Scientist: The target is a peptidase M15A C-terminal domain-containing protein from a hydrothermal vent metagenome.

Target sequence: MSLIFFKMDEFVCGCGCGRNEIDPGFVAILDKIRTTYYDRPLVVTSGYRCPEWDKKVGGKGNHPTGSAVDMLVSKGTNMYDFTQACFAMGIPRVIVYRDKPHIHIDTVADKPKGVFVL

Starting nanobody, numbered sequentially: QVQLVESGGGLVQPGGSLRLSCAASGSTSGGYERGWYRQAPGKQRELVAHIFYGGNGLYADSVKGRFTISRDNAKNTVYLQMNSLKPEDTAVYYCNEGEVYLEDDELLPDSTNQSWGQGTQVTVSS

Colleague: All structures and binding changes here are computed predictions, not measurements.

Scientist: Briefly, what does Leu108Arg in the binder's CDR3 do to binding?

Colleague: It improves predicted binding, so this mutant becomes the parent sequence. Neither leucine nor arginine touches the target consistently, which leaves the gain unexplained.

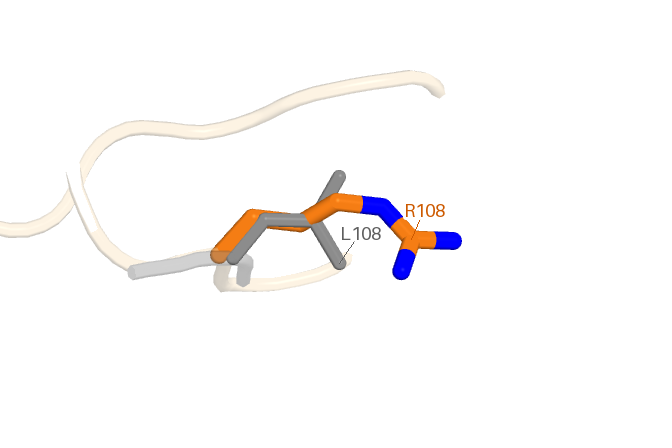
Leu108Arg, with no target residue close enough to draw; close-ups show old side chains in gray, new ones in orange and target residues in blue. The close-ups each come from a single predicted structure, whose polar contacts are dashed; a bond that most other predictions lack is treated as absent in the text.

Scientist: What is the expected effect of Phe52Tyr in CDR2?

Colleague: It is expected to diminish binding greatly. Phenylalanine rests against the target's Val43, Thr45 and Leu72, while the mutant has no reliable placement. That largely nonpolar patch may not accommodate an added hydroxyl.

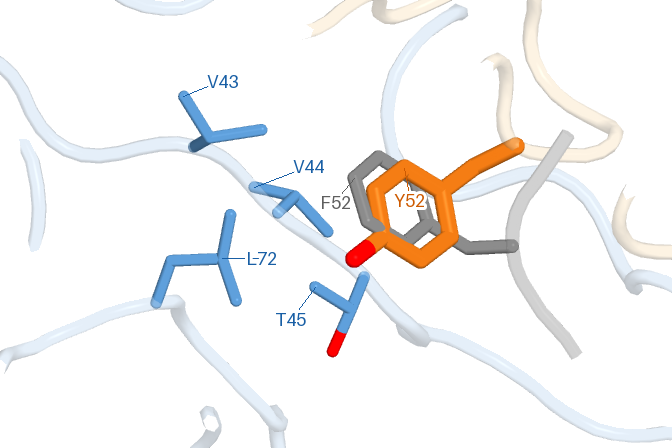
Phe52Tyr with target Val43, Val44, Thr45 and Leu72.

Scientist: Do Phe52Met and CDR3's Glu99Pro make the binder stick better?

Colleague: No, predicted binding is far worse. Methionine keeps only target Thr45 among the ring's partners, and proline loses glutamate's contact with target Pro101. Either loss could be responsible.

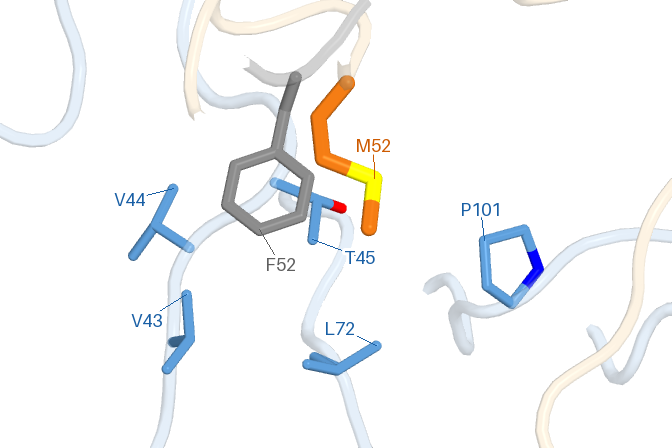
Phe52Met with target Val43, Val44, Thr45, Leu72 and Pro101.

Scientist: Is the interaction likely to be reinforced by Asp105Leu in CDR3?

Colleague: No, it is likely undermined. Both side chains lie against target Pro41, and binder Asn56 even gains packing and a hydrogen bond at target Glu10, so the contacts don't account for the decline.

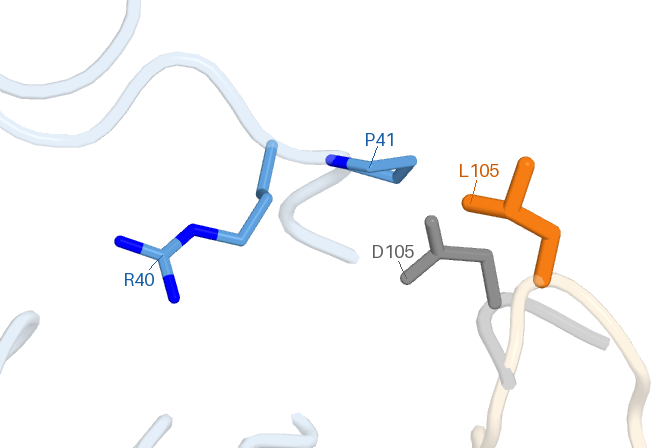
Asp105Leu with target Arg40 and Pro41.

Scientist: And Tyr53Trp with Gly55Glu, both in CDR2?

Colleague: They severely impair predicted binding, leaving no dependable pose. Tyr53 sits against the target's Thr45, Ser46, Asp70 and His102, hydrogen-bonding to the last two, and Gly55 grazes Gly14 and Thr45. Either larger replacement might crowd the loop.

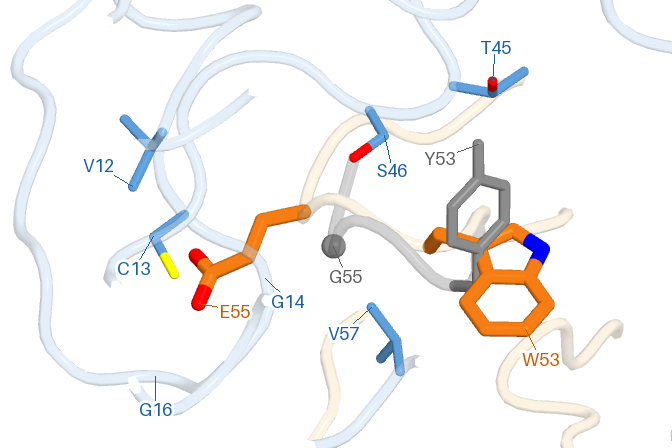
Tyr53Trp and Gly55Glu with target residues including Gly14, Thr45, Ser46 and Val57.

Scientist: What should I expect from Asn56Ile in CDR2?

Colleague: Weaker predicted binding. Asparagine packs against target Val44 and hydrogen-bonds to its backbone. Isoleucine leans on target Glu10 instead, and its side chain cannot form that bond. Binder Asp105 also loses target Pro41.

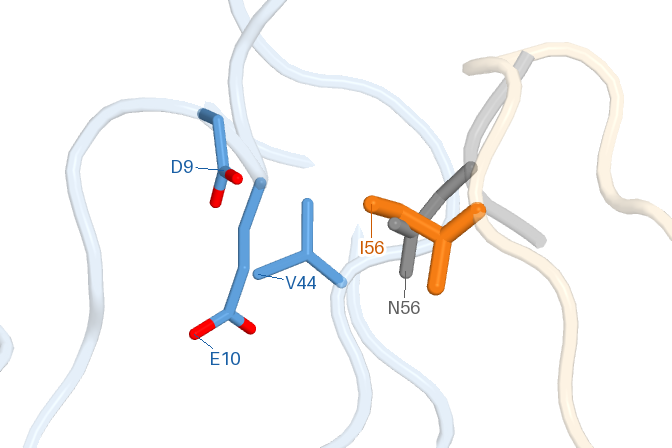
Asn56Ile with target Asp9, Glu10 and Val44.

Scientist: Does the binder hold better with Phe52His and CDR3's Leu107Phe?

Colleague: No, predicted binding is much worse, with no trustworthy pose. Leu107 only skims target Leu72, whereas Phe52 covers the Val43, Thr45 and Leu72 patch. Histidine's polarity is a plausible cause, though the substitutions aren't separated.

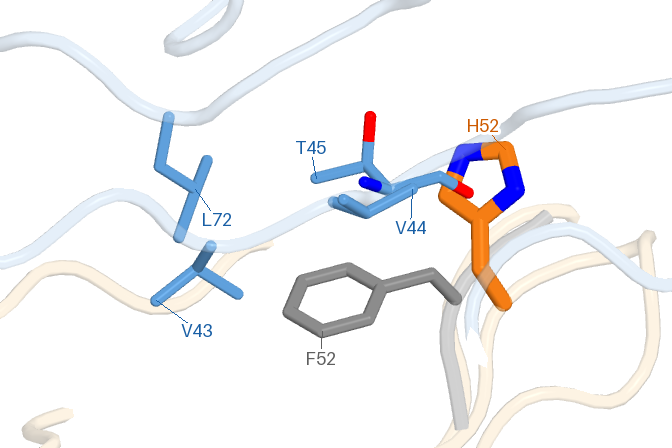
Phe52His, overlaid on the parent's pose, with target Val43, Val44, Thr45 and Leu72.

Scientist: Is Asn56Leu likely to strengthen the interaction?

Colleague: No, it likely undermines it badly, and the binder's placement becomes uncertain. Leucine is close to asparagine in size but lacks the amide that bonds to target Val44, suggesting that shape alone is insufficient.

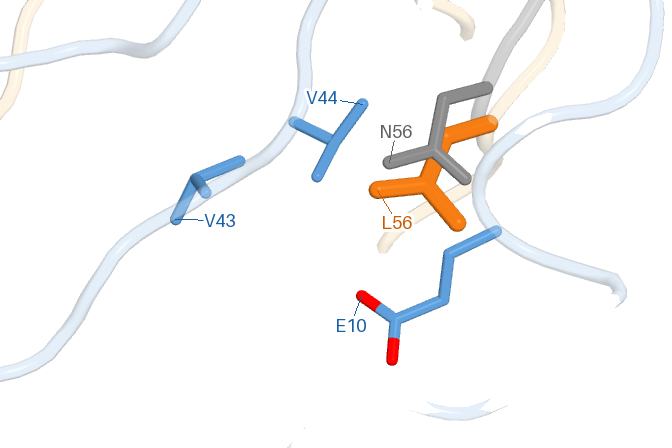
Asn56Leu with target Glu10, Val43 and Val44.

Scientist: Asn56Ser and binding?

Colleague: It impairs predicted binding. Serine only brushes the target's Glu10 and Val44. Although polar, it is probably too short to reproduce asparagine's bond to the backbone.

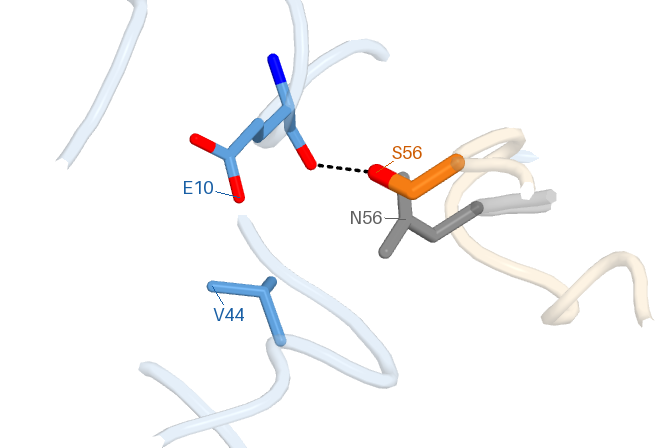
Asn56Ser with target Glu10 and Val44.

Scientist: What effect is expected from Tyr101Leu in CDR3?

Colleague: Essentially none on predicted binding, so the parent sequence keeps tyrosine. Both residues make only glancing contact with the target's Leu72 and Pro101, so the ring seems to contribute little here.

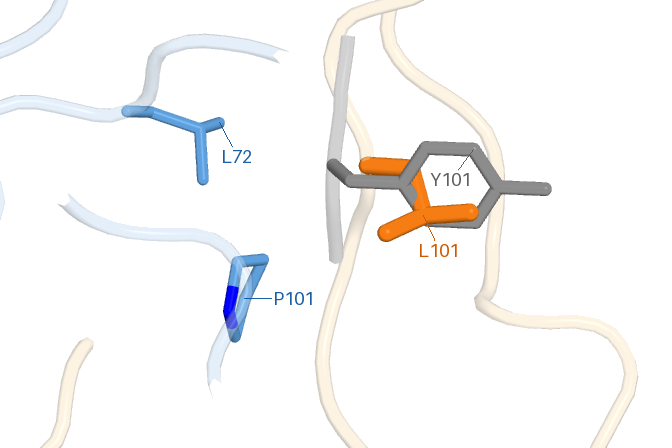
Tyr101Leu with target Leu72 and Pro101.

Scientist: Does Tyr53Asn make the binder stick better?

Colleague: No, predicted binding is far worse. Tyrosine's packing and its bonds to the target's Asp70 and His102 give way to faint contact with target Gly14, Thr45 and Trp53. Binder Tyr32 also loses the target's Lys56 and Val57. Asparagine apparently offers nothing in exchange.

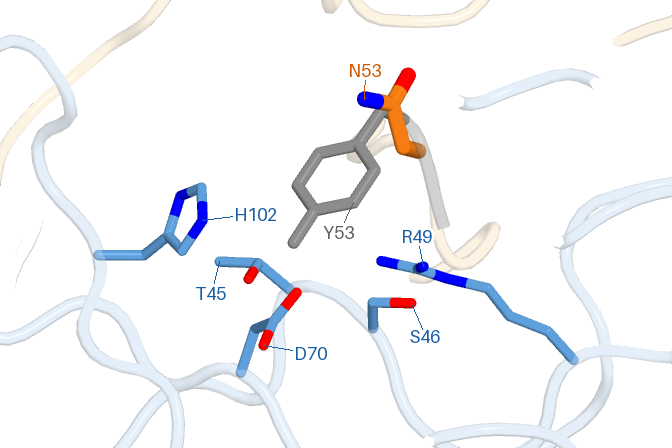
Tyr53Asn with target Thr45, Ser46, Arg49, Asp70 and His102.

Scientist: Are Glu99Tyr and Asp110Tyr, both in CDR3, likely to reinforce the interaction?

Colleague: Yes, it is likely reinforced, and both enter the parent sequence. Glu99 touches target Pro101, and Tyr99 adds Lys100. Asp110 has no stable partner, while Tyr110 lies against the target's Asp99, Lys100 and Pro101. Aromatic rings plausibly suit proline and lysine's hydrocarbon stem, but neither substitution can take sole credit. Elsewhere, binder Asn56 gains packing and a backbone bond at target Glu10, while Gly54 loses its bond to target Gly14 and Asp105 leaves target Pro41.

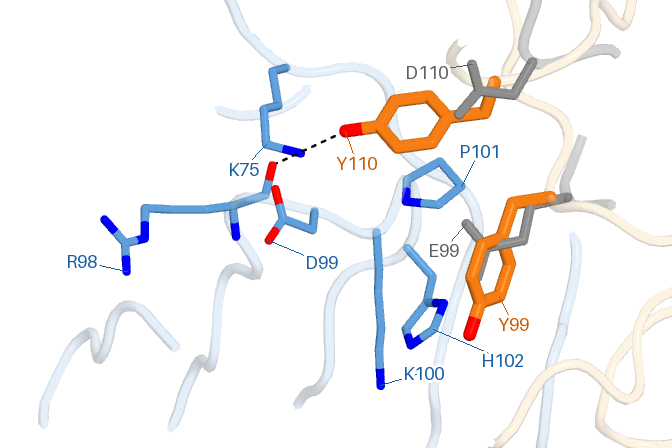
Glu99Tyr and Asp110Tyr with target residues including Asp99, Lys100 and Pro101.

Scientist: Briefly, CDR2's Gly54Arg with Tyr110Thr?

Colleague: They sharply impair predicted binding. Arginine keeps glycine's backbone bond to target Thr45 and adds bonds to the target's Glu10 and Val44 backbones, but binder Asn56 loses Glu10, perhaps through competition. Threonine retains only Pro101 of tyrosine's partners. Either substitution could be the cause.

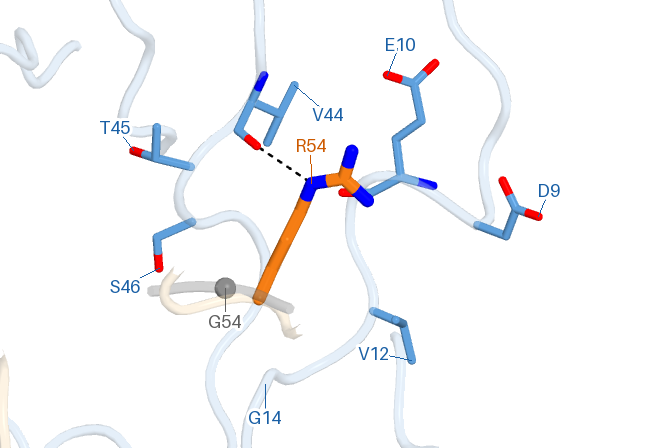
Gly54Arg with target residues including Glu10, Gly14, Val44 and Thr45.

Scientist: What is expected of Leu58Asp in CDR2 with Leu102Arg in CDR3?

Colleague: They are expected to diminish binding greatly. Leu58 packs against target Val43 and Leu102 against target Leu72. Aspartate loses contact, and arginine merely grazes both. Charged groups probably suit this hydrophobic surface poorly.

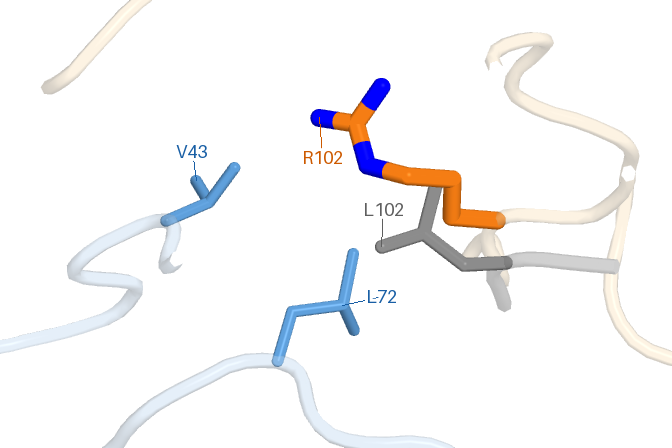
Leu102Arg with target Val43 and Leu72.

Scientist: Do Asn56His and Leu58Trp improve the hold?

Colleague: No, predicted binding is worse. Histidine loses asparagine's bonds to the target's Glu10 and Val44, and tryptophan loses Val43. Binder Asn73 also gives up its bonds to target Gly14 and Cys15. Gly54 and Asp105 recover their earlier contacts, apparently without compensating.

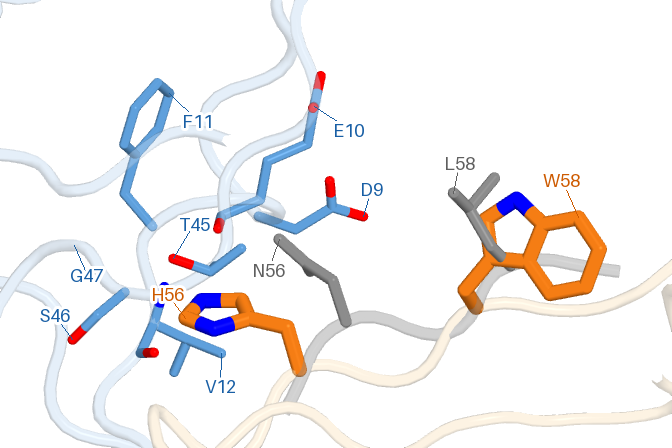
Asn56His and Leu58Trp with target residues including Glu10, Val12 and Thr45.

Scientist: Is the interaction likely reinforced by Tyr53Ser with Tyr110Leu?

Colleague: Yes, likely reinforced, and this mutant becomes the parent sequence. Tyr53 by now packs only against the target's Thr45 and Ser46, and serine replaces that with a hydrogen bond to Thr45's backbone, which asparagine did not make. Leu110 only skims the target's Asp99 and Pro101, covering less than tyrosine. The new bond may explain the gain, but the substitutions come together.

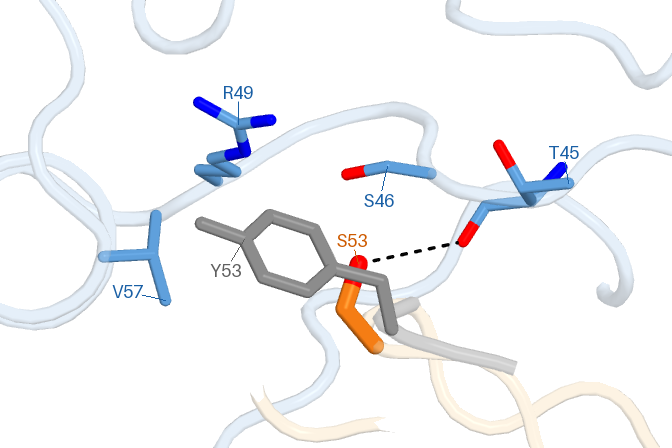
Tyr53Ser with target Thr45, Ser46, Arg49 and Val57.

Scientist: What about Val100Ile and Asn113Tyr in CDR3?

Colleague: They impair predicted binding. Isoleucine, like valine, hardly reaches the target's Leu72 and Pro101. Tyr113 finds target Asp99 where asparagine has no steady partner, but binder Leu58 and Leu102 lose target Val43 and Leu72. That hydrophobic packing may be worth more than the new contact.

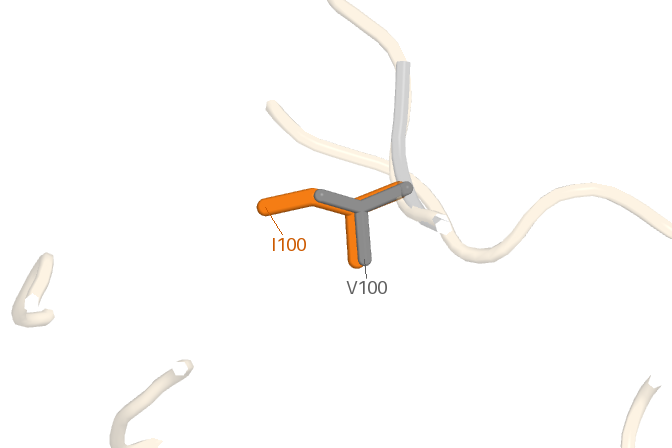
Val100Ile, with no target residue close enough to draw.

Scientist: What is the expected effect of CDR1's Gly31Ile with Leu110Tyr?

Colleague: Predicted binding stays about the same, so neither is kept. Position 31 has no lasting contact either way. Tyr110 restores packing against the target's Asp99, Lys100 and Pro101 without evident benefit, hinting that Ser53 drives the earlier gain.

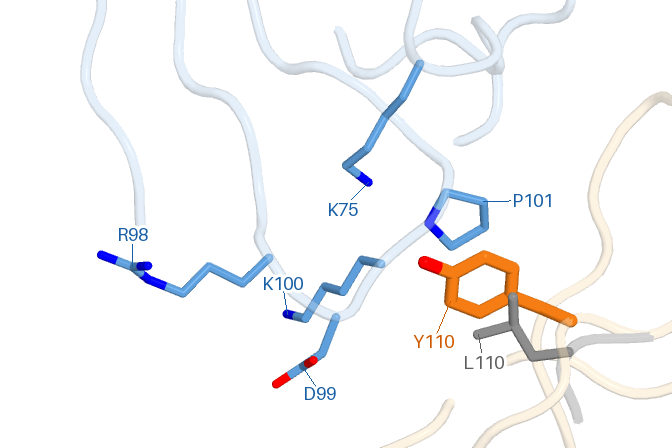
Leu110Tyr with target Lys75, Arg98, Asp99, Lys100 and Pro101.

Scientist: Which design is best overall?

Colleague: The one carrying Tyr53Ser, Glu99Tyr, Leu108Arg and Asp110Leu. It is predicted to bind far better than the starting nanobody, with a confidently modelled interface.

Final sequence: QVQLVESGGGLVQPGGSLRLSCAASGSTSGGYERGWYRQAPGKQRELVAHIFSGGNGLYADSVKGRFTISRDNAKNTVYLQMNSLKPEDTAVYYCNEGYVYLEDDELRPLSTNQSWGQGTQVTVSS

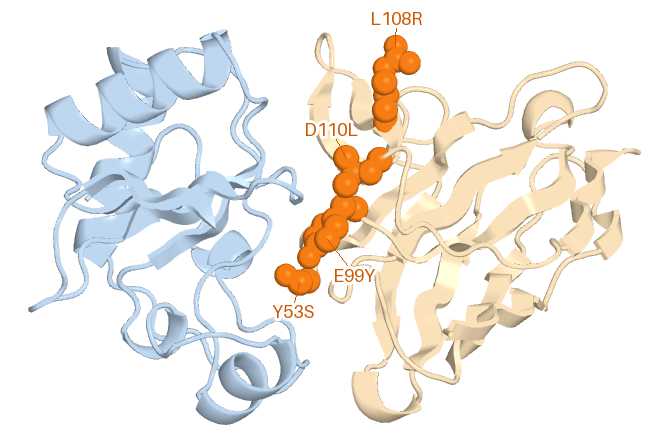
The final complex, with the target pale blue, the binder pale orange and side chains that differ from the start as orange spheres.

Scientist: What does this target want from a binder?

Colleague: The predictions favor hydrophobic cover over the target's Val43, Thr45 and Leu72, supplied by binder Phe52, Leu58 and Leu102. Around it, they favor hydrogen bonds to the target's backbone: Ser53 and Gly54 to Thr45, Asn56 to Glu10 and Val44, and framework Arg71 and Asn73 to Gly14, with Asn73 also reaching Cys15. Binder Tyr99 covers the target's Lys100 and Pro101, and Tyr32 rests on target Trp53, Lys56 and Val57, though Tyr32 and the framework pair are never varied. Binder positions 101 and 110 appear to accept either tyrosine or leucine.

The predictions argue against replacing Phe52 or Asn56, even with similar residues, against asparagine at 53, and against charges on the hydrophobic patch. Larger side chains at 54 and 55 are also suspect, though seen only in paired substitutions. A new contact is a poor trade if it costs the existing packing or backbone bonds.